Interviewer: The target is a 2'-5' RNA ligase from Bacteroidota, possibly a single domain of it.

Target sequence: MIRYQLTLFLSEQSEVIEHIRSTYNPIQFELIKAHVTLCREDEIQSHLNKIIANCISIDWQKPLPVHFKAPERFSNGKGVFLPASENNQEFHELRKHILQKNNIRIHLPHITLIHPRNATCTDTIFKNIQFYSFPTTLLFKKITLIEQIDDKKWNLLEDFPLYK

Starting minibinder sequence: DSPGAQNVKLMTKIKRRQIVYLNSQGKISDGEMDRLLAQADRDERPALARVAIEDARQAGLIN

Designer: All structures and outcomes here are model predictions, and none has been tested experimentally.

Interviewer: The first trial makes the substitution Lys13→Phe in the binder. Is this variant predicted to bind better?

Designer: No, it is predicted to be worse than the parent, meaning the best design so far. Lys13, on the binder's first helix, hydrogen-bonds to the backbone of target Leu157. Phenylalanine only grazes that residue, and binder Arg17 loses its contact with it too. The ring has no donor, which probably explains the cost.

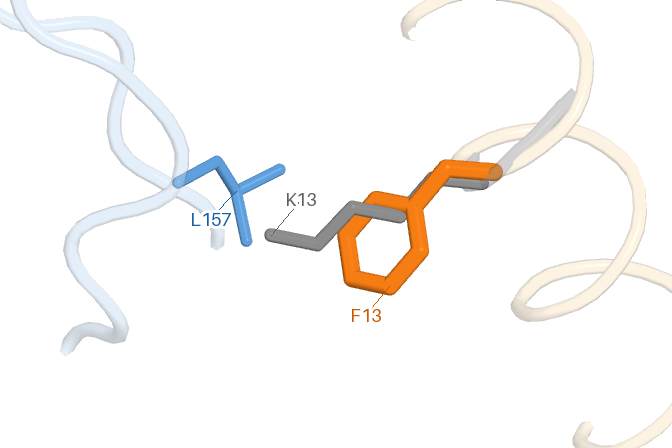
Lys13→Phe beside target Leu157, with the old side chain gray, the new one orange and target residues blue. Throughout, dashed lines are the polar contacts of just the one model drawn; the text goes by what most predictions agree on, which may be fewer bonds.

Interviewer: True or false: Ile14→Thr with Gln25→Asn would favor binding.

Designer: False; the pair is predicted to disfavor it strongly. In the parent, Ile14 rests against target Tyr4 and Leu48, while Gln25 just brushes target Asp150. The variant cannot be placed reliably on the target. I suspect the small, polar threonine suits that hydrophobic patch poorly, but the two effects aren't separated.

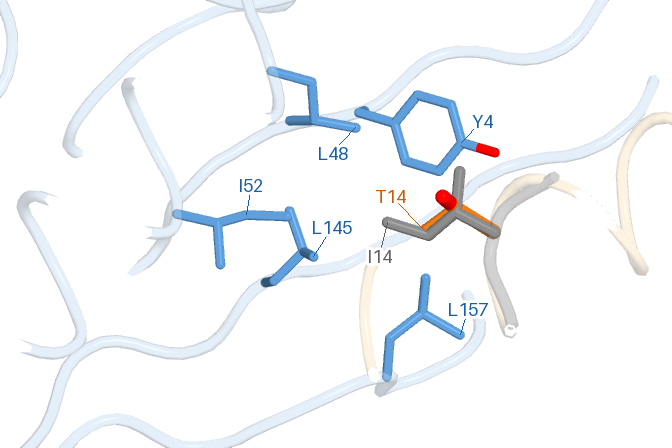
Ile14→Thr near target Tyr4, Leu48, Ile52, Leu145 and Leu157.

Interviewer: Does binding rise after Arg17→Gln and Tyr21→Gln?

Designer: No, predicted binding falls steeply, and no dependable bound arrangement emerges. Arg17 forms a salt bridge with target Glu147 and lies against Leu157. Tyr21 contacts the target's Met1, Ile2, Ile149 and Asp150, hydrogen-bonding to Asp150 and the Met1 backbone. Glutamine supplies neither a charge nor a ring, and either loss could matter.

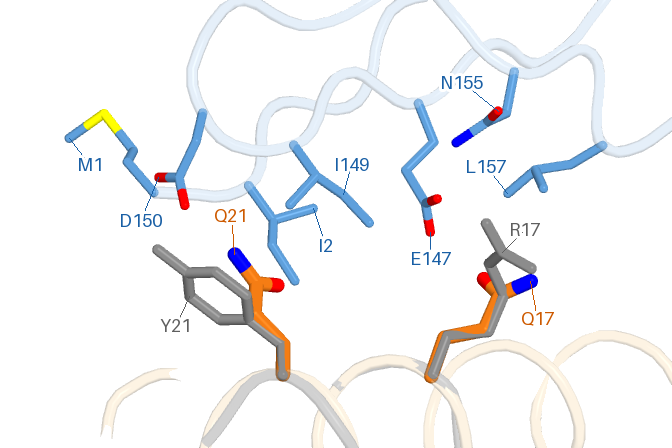
Arg17→Gln and Tyr21→Gln overlaid on the parent's pose, near target Met1, Ile2, Glu147, Ile149, Asp150 and Leu157.

Interviewer: Could Ile14→Leu give the binder a tighter hold?

Designer: No, the modelled hold is looser. Leucine still meets target Tyr4 and Leu48 and also reaches Leu145, so the contacts don't explain the decline. Isoleucine's branching may simply fit better.

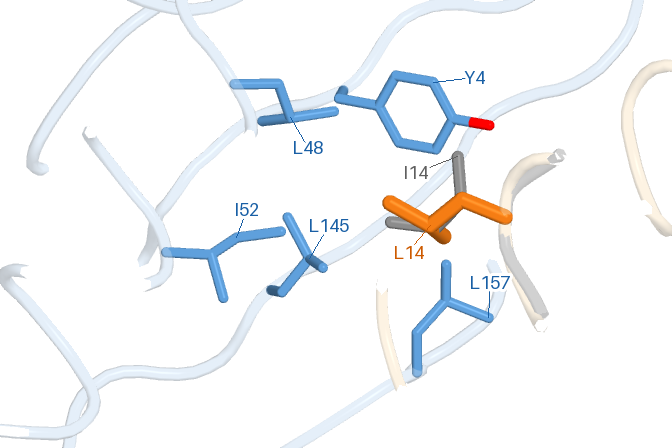
Ile14→Leu among target Tyr4, Leu48, Ile52, Leu145 and Leu157.

Interviewer: What is the impact of Gln6→Val on binding strength?

Designer: Predicted strength is essentially unaffected. Both side chains, near the start of the first helix, lean on target Ile56, which suggests that contact doesn't need glutamine's amide. The starting design remains the parent.

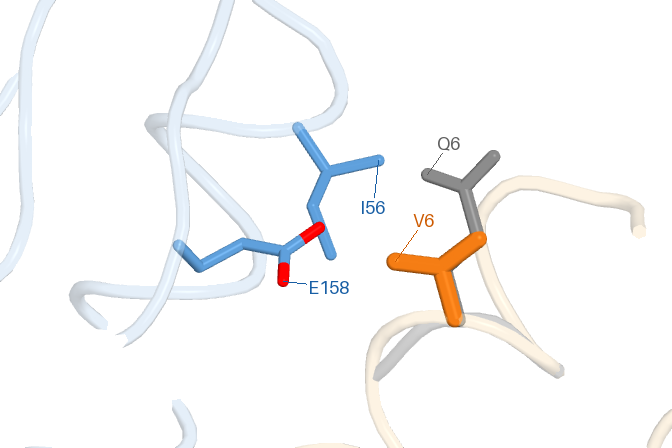
Gln6→Val near target Ile56 and Glu158.

Interviewer: Is Gln6→His favorable or unfavorable?

Designer: Favorable, by prediction. Histidine keeps the contact with target Ile56, extends to Glu158 and Phe160, and hydrogen-bonds to Glu158, although binder Pro3 eases away from Ile56. A ring with polar nitrogens plausibly suits this mixed surface, but which contact helps is uncertain. The His6 variant becomes the parent.

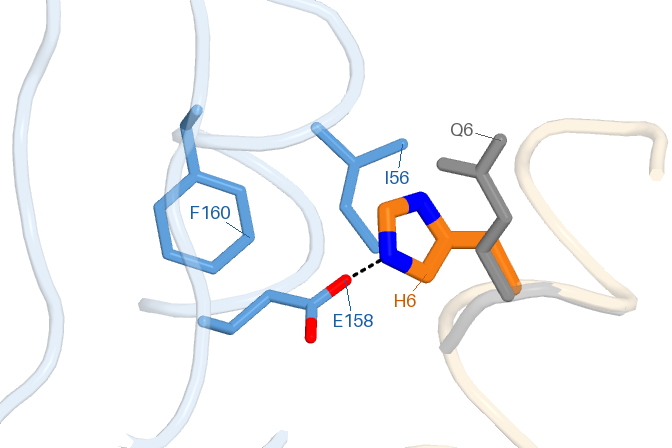
Gln6→His beside target Ile56, Glu158 and Phe160.

Interviewer: Is a variant with Pro3→Asn and Lys13→Gln predicted to be the better binder?

Designer: No, it is predicted to be far worse. Asn3 settles against target Ile56, which the proline only skims, but Gln13 makes no lasting contact in place of the lysine's bond to target Leu157. The binder shifts, and its Gln18 loses a hydrogen bond to target Tyr4. Losing lysine is a plausible cause, though Asn3 may contribute.

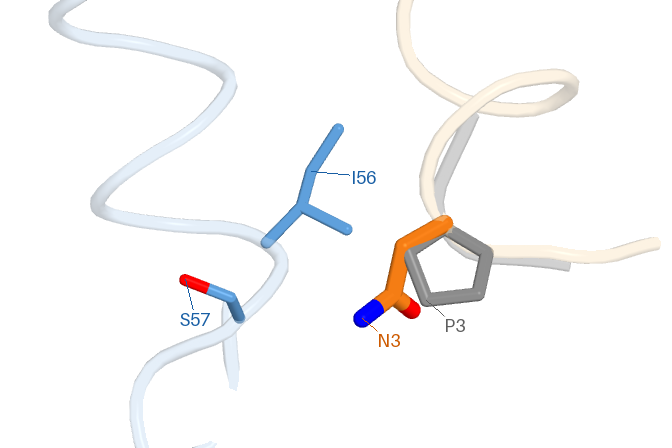
Pro3→Asn near target Ile56 and Ser57.

Interviewer: True or false: Arg17→Tyr with Gln18→Phe would favor binding.

Designer: False; predicted binding is much poorer, with no trustworthy placement of the binder. Tyrosine lacks the charge for the salt bridge with target Glu147, and phenylalanine cannot reproduce the hydrogen bond to target Tyr4. This trial can't divide the damage between them.

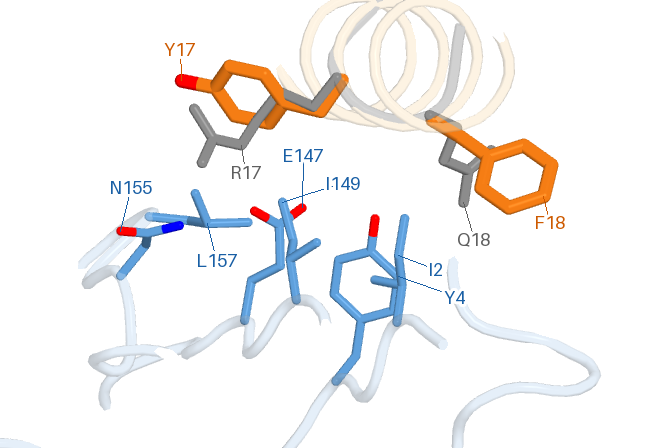
Arg17→Tyr and Gln18→Phe near target Ile2, Tyr4, Glu147, Ile149 and Leu157.

Interviewer: Does binding rise after Ile14→Tyr and Tyr21→Trp?

Designer: No, it drops sharply in the model. The binder moves: Tyr14 leaves target Tyr4, touches Leu48, Ile52, Leu145 and Leu157, and hydrogen-bonds to Glu158. Trp21 abandons the site around target Met1 and Asp150 for Gln45 and Ser46. Binder Lys13 gains a salt bridge with target Glu158, but His6 loses both that residue and Ile56. The larger side chains may not fit the original arrangement, and the new contacts apparently don't compensate.

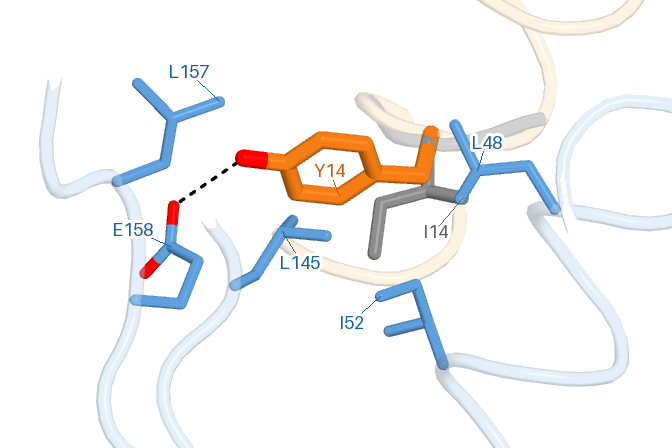
Ile14→Tyr, with the parent overlaid on the variant's pose, near target Leu48, Ile52, Leu145, Leu157 and Glu158.

Interviewer: Could Lys13→Thr tighten the hold?

Designer: No, the expected hold is looser. The bond to the target's Leu157 backbone disappears, as does the one from binder Gln18 to target Tyr4. Threonine can donate a hydrogen bond but is probably too short here. Taken with phenylalanine and glutamine, this suggests the position needs both reach and a donor.

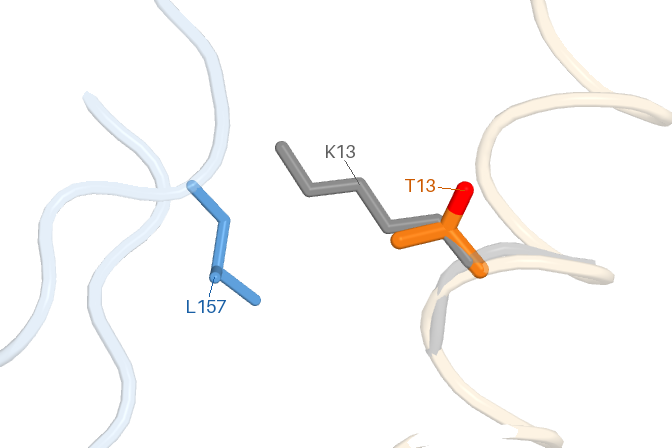
Lys13→Thr beside target Leu157.

Interviewer: How do Met11→Asn and Arg17→Lys affect binding strength?

Designer: Predicted strength decreases greatly, and the model finds no convincing complex. In the parent, Met11 lies against target Asn49, a contact the shorter asparagine may miss. Lysine retains a positive charge but lacks arginine's broad, flat tip for pairing with target Glu147. Keeping the charge doesn't save this variant, though either substitution could be responsible.

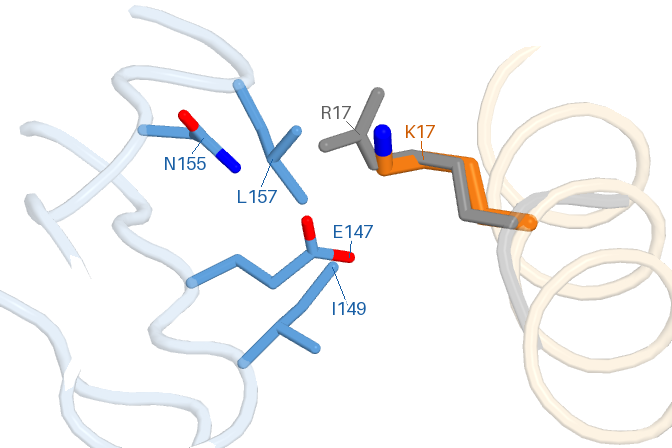
Arg17→Lys near target Glu147, Ile149, Asn155 and Leu157.

Interviewer: Is His6→Ser with Tyr21→His favorable or unfavorable?

Designer: Unfavorable, according to the prediction. Ser6 hardly reaches target Ile56 and gives up Glu158 and Phe160. His21 still meets target Ile2 and Ile149, but loses Met1 and Asp150 along with their hydrogen bonds. Smaller side chains thin out both ends of the interface, and both may contribute.

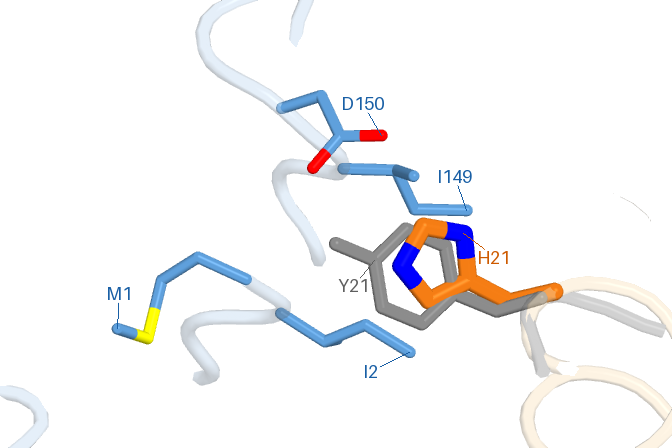
Tyr21→His near target Met1, Ile2, Ile149 and Asp150.

Interviewer: Is Arg17→Tyr alone predicted to make a better binder?

Designer: No, it is predicted to be far worse, again without a reliable bound position. So this substitution does severe harm even with Gln18 intact. The likely reason is that tyrosine cannot replace arginine's salt bridge with target Glu147 and its fit along Leu157.

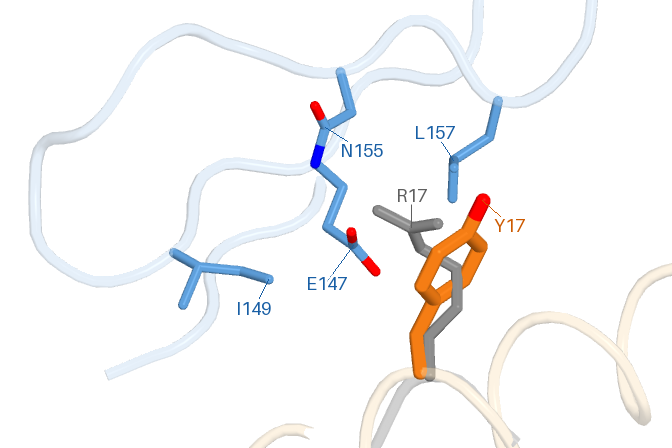
Arg17→Tyr near target Glu147, Ile149, Asn155 and Leu157.

Interviewer: True or false: His6→Phe with Asn7→Glu would favor binding.

Designer: False; it is expected to disfavor binding. Phe6 covers target Ile56, Glu158 and Phe160 as histidine does, but without the hydrogen bond. Glu7 stays against target Ala53 and Ile56 while losing asparagine's hydrogen bonds to Asn49, including its backbone. A charge beside those nonpolar residues may be costly, but neither substitution is isolated.

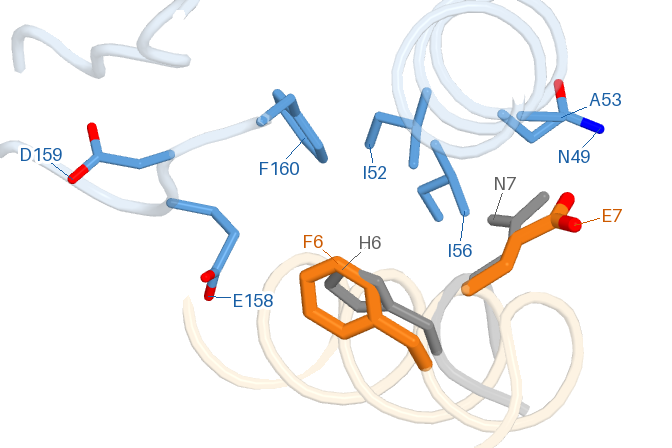
His6→Phe and Asn7→Glu near target Asn49, Ile52, Ala53, Ile56, Glu158 and Phe160.

Interviewer: Does binding rise after Asn7→Phe and Pro46→Glu?

Designer: Yes, predicted binding rises. Phe7 also gives up the hydrogen bonds to target Asn49, but spreads across Asn49, Ile52, Ala53 and Ile56 on a target helix. Binder Met11 now reaches Ile52 too. Position 46, on the binder's second helix, makes no persistent target contact before or after. Better hydrophobic coverage is the likelier explanation, though an indirect effect of Glu46 can't be excluded. Both substitutions pass into the new parent.

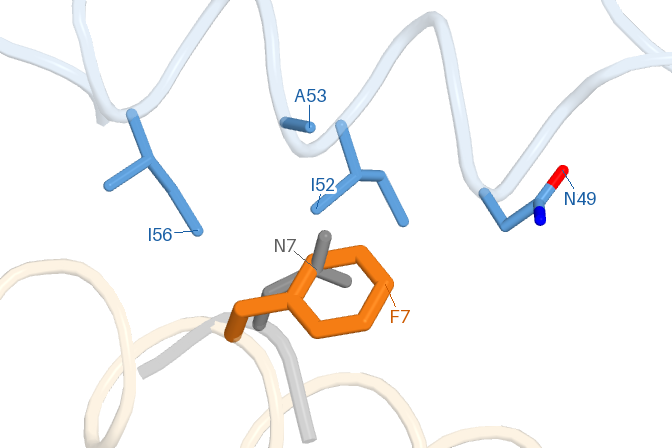
Asn7→Phe beside target Asn49, Ile52, Ala53 and Ile56.

Interviewer: Could His6→Ile give a tighter hold?

Designer: No, the predicted hold stays similar, so the parent keeps His6. Isoleucine touches only target Ile56, losing Phe160 and the hydrogen bond to Glu158. Meanwhile, binder Leu10 gains target Leu145, and binder Met11 loses target Ile52. The contacts don't clearly explain the tie, but histidine's hydrogen bond appears dispensable in this background.

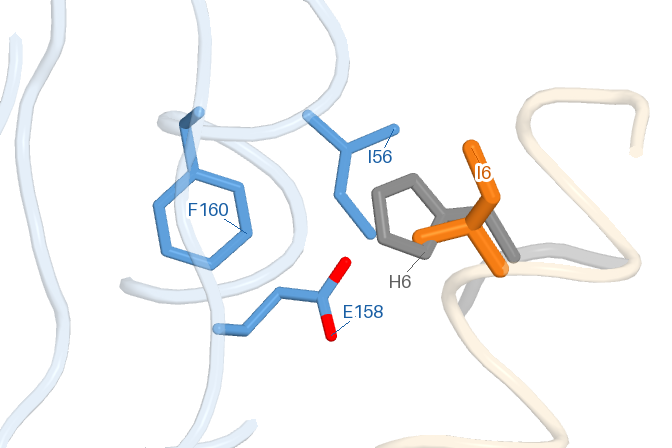
His6→Ile near target Ile56, Glu158 and Phe160.

Interviewer: Which design comes out best overall?

Designer: The one carrying Gln6→His, Asn7→Phe and Pro46→Glu. It is predicted to bind far better than the start, with a confidently modelled interface.

Final sequence: DSPGAHFVKLMTKIKRRQIVYLNSQGKISDGEMDRLLAQADRDEREALARVAIEDARQAGLIN

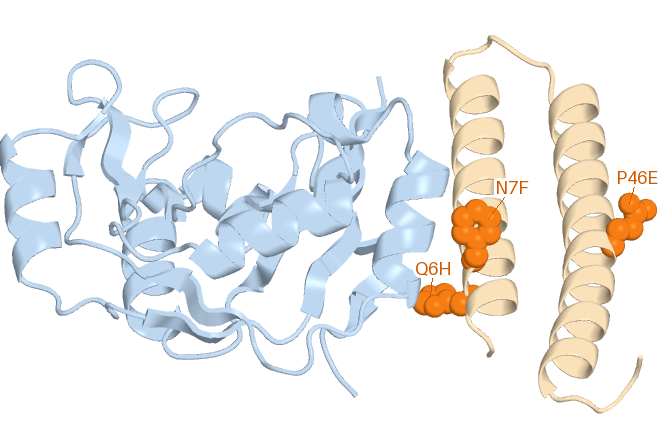
The final complex, with the target pale blue, the binder pale orange and the side chains that differ from the start as orange spheres.

Interviewer: What does this target want from a binder?

Designer: The predictions favor one helix with hydrophobic contacts toward its start and well-placed polar partners further along. At binder position 6, histidine does well, with isoleucine comparable once Phe7 is present. Position 7 appears to suit an aromatic ring over target Ile52, Ala53 and Ile56. Nonpolar Leu10 and Met11 also meet target Ile52, though neither is varied alone. Position 14 prefers isoleucine, beside target Tyr4, even over leucine.

The favored polar partners are Lys13, reaching the target's Leu157 backbone, and Arg17, pairing with target Glu147. Gln18 hydrogen-bonds to target Tyr4, and Tyr21 combines ring contacts with bonds to target Met1 and Asp150, though these two change only within pairs.

The predictions argue most directly against replacing Lys13, Ile14 or Arg17. More tentatively, they discourage a negative charge at 7, a very small side chain at 6, and extra bulk at 14 and 21 together. Additional contacts are a poor guide when they displace the ones holding the helix in position.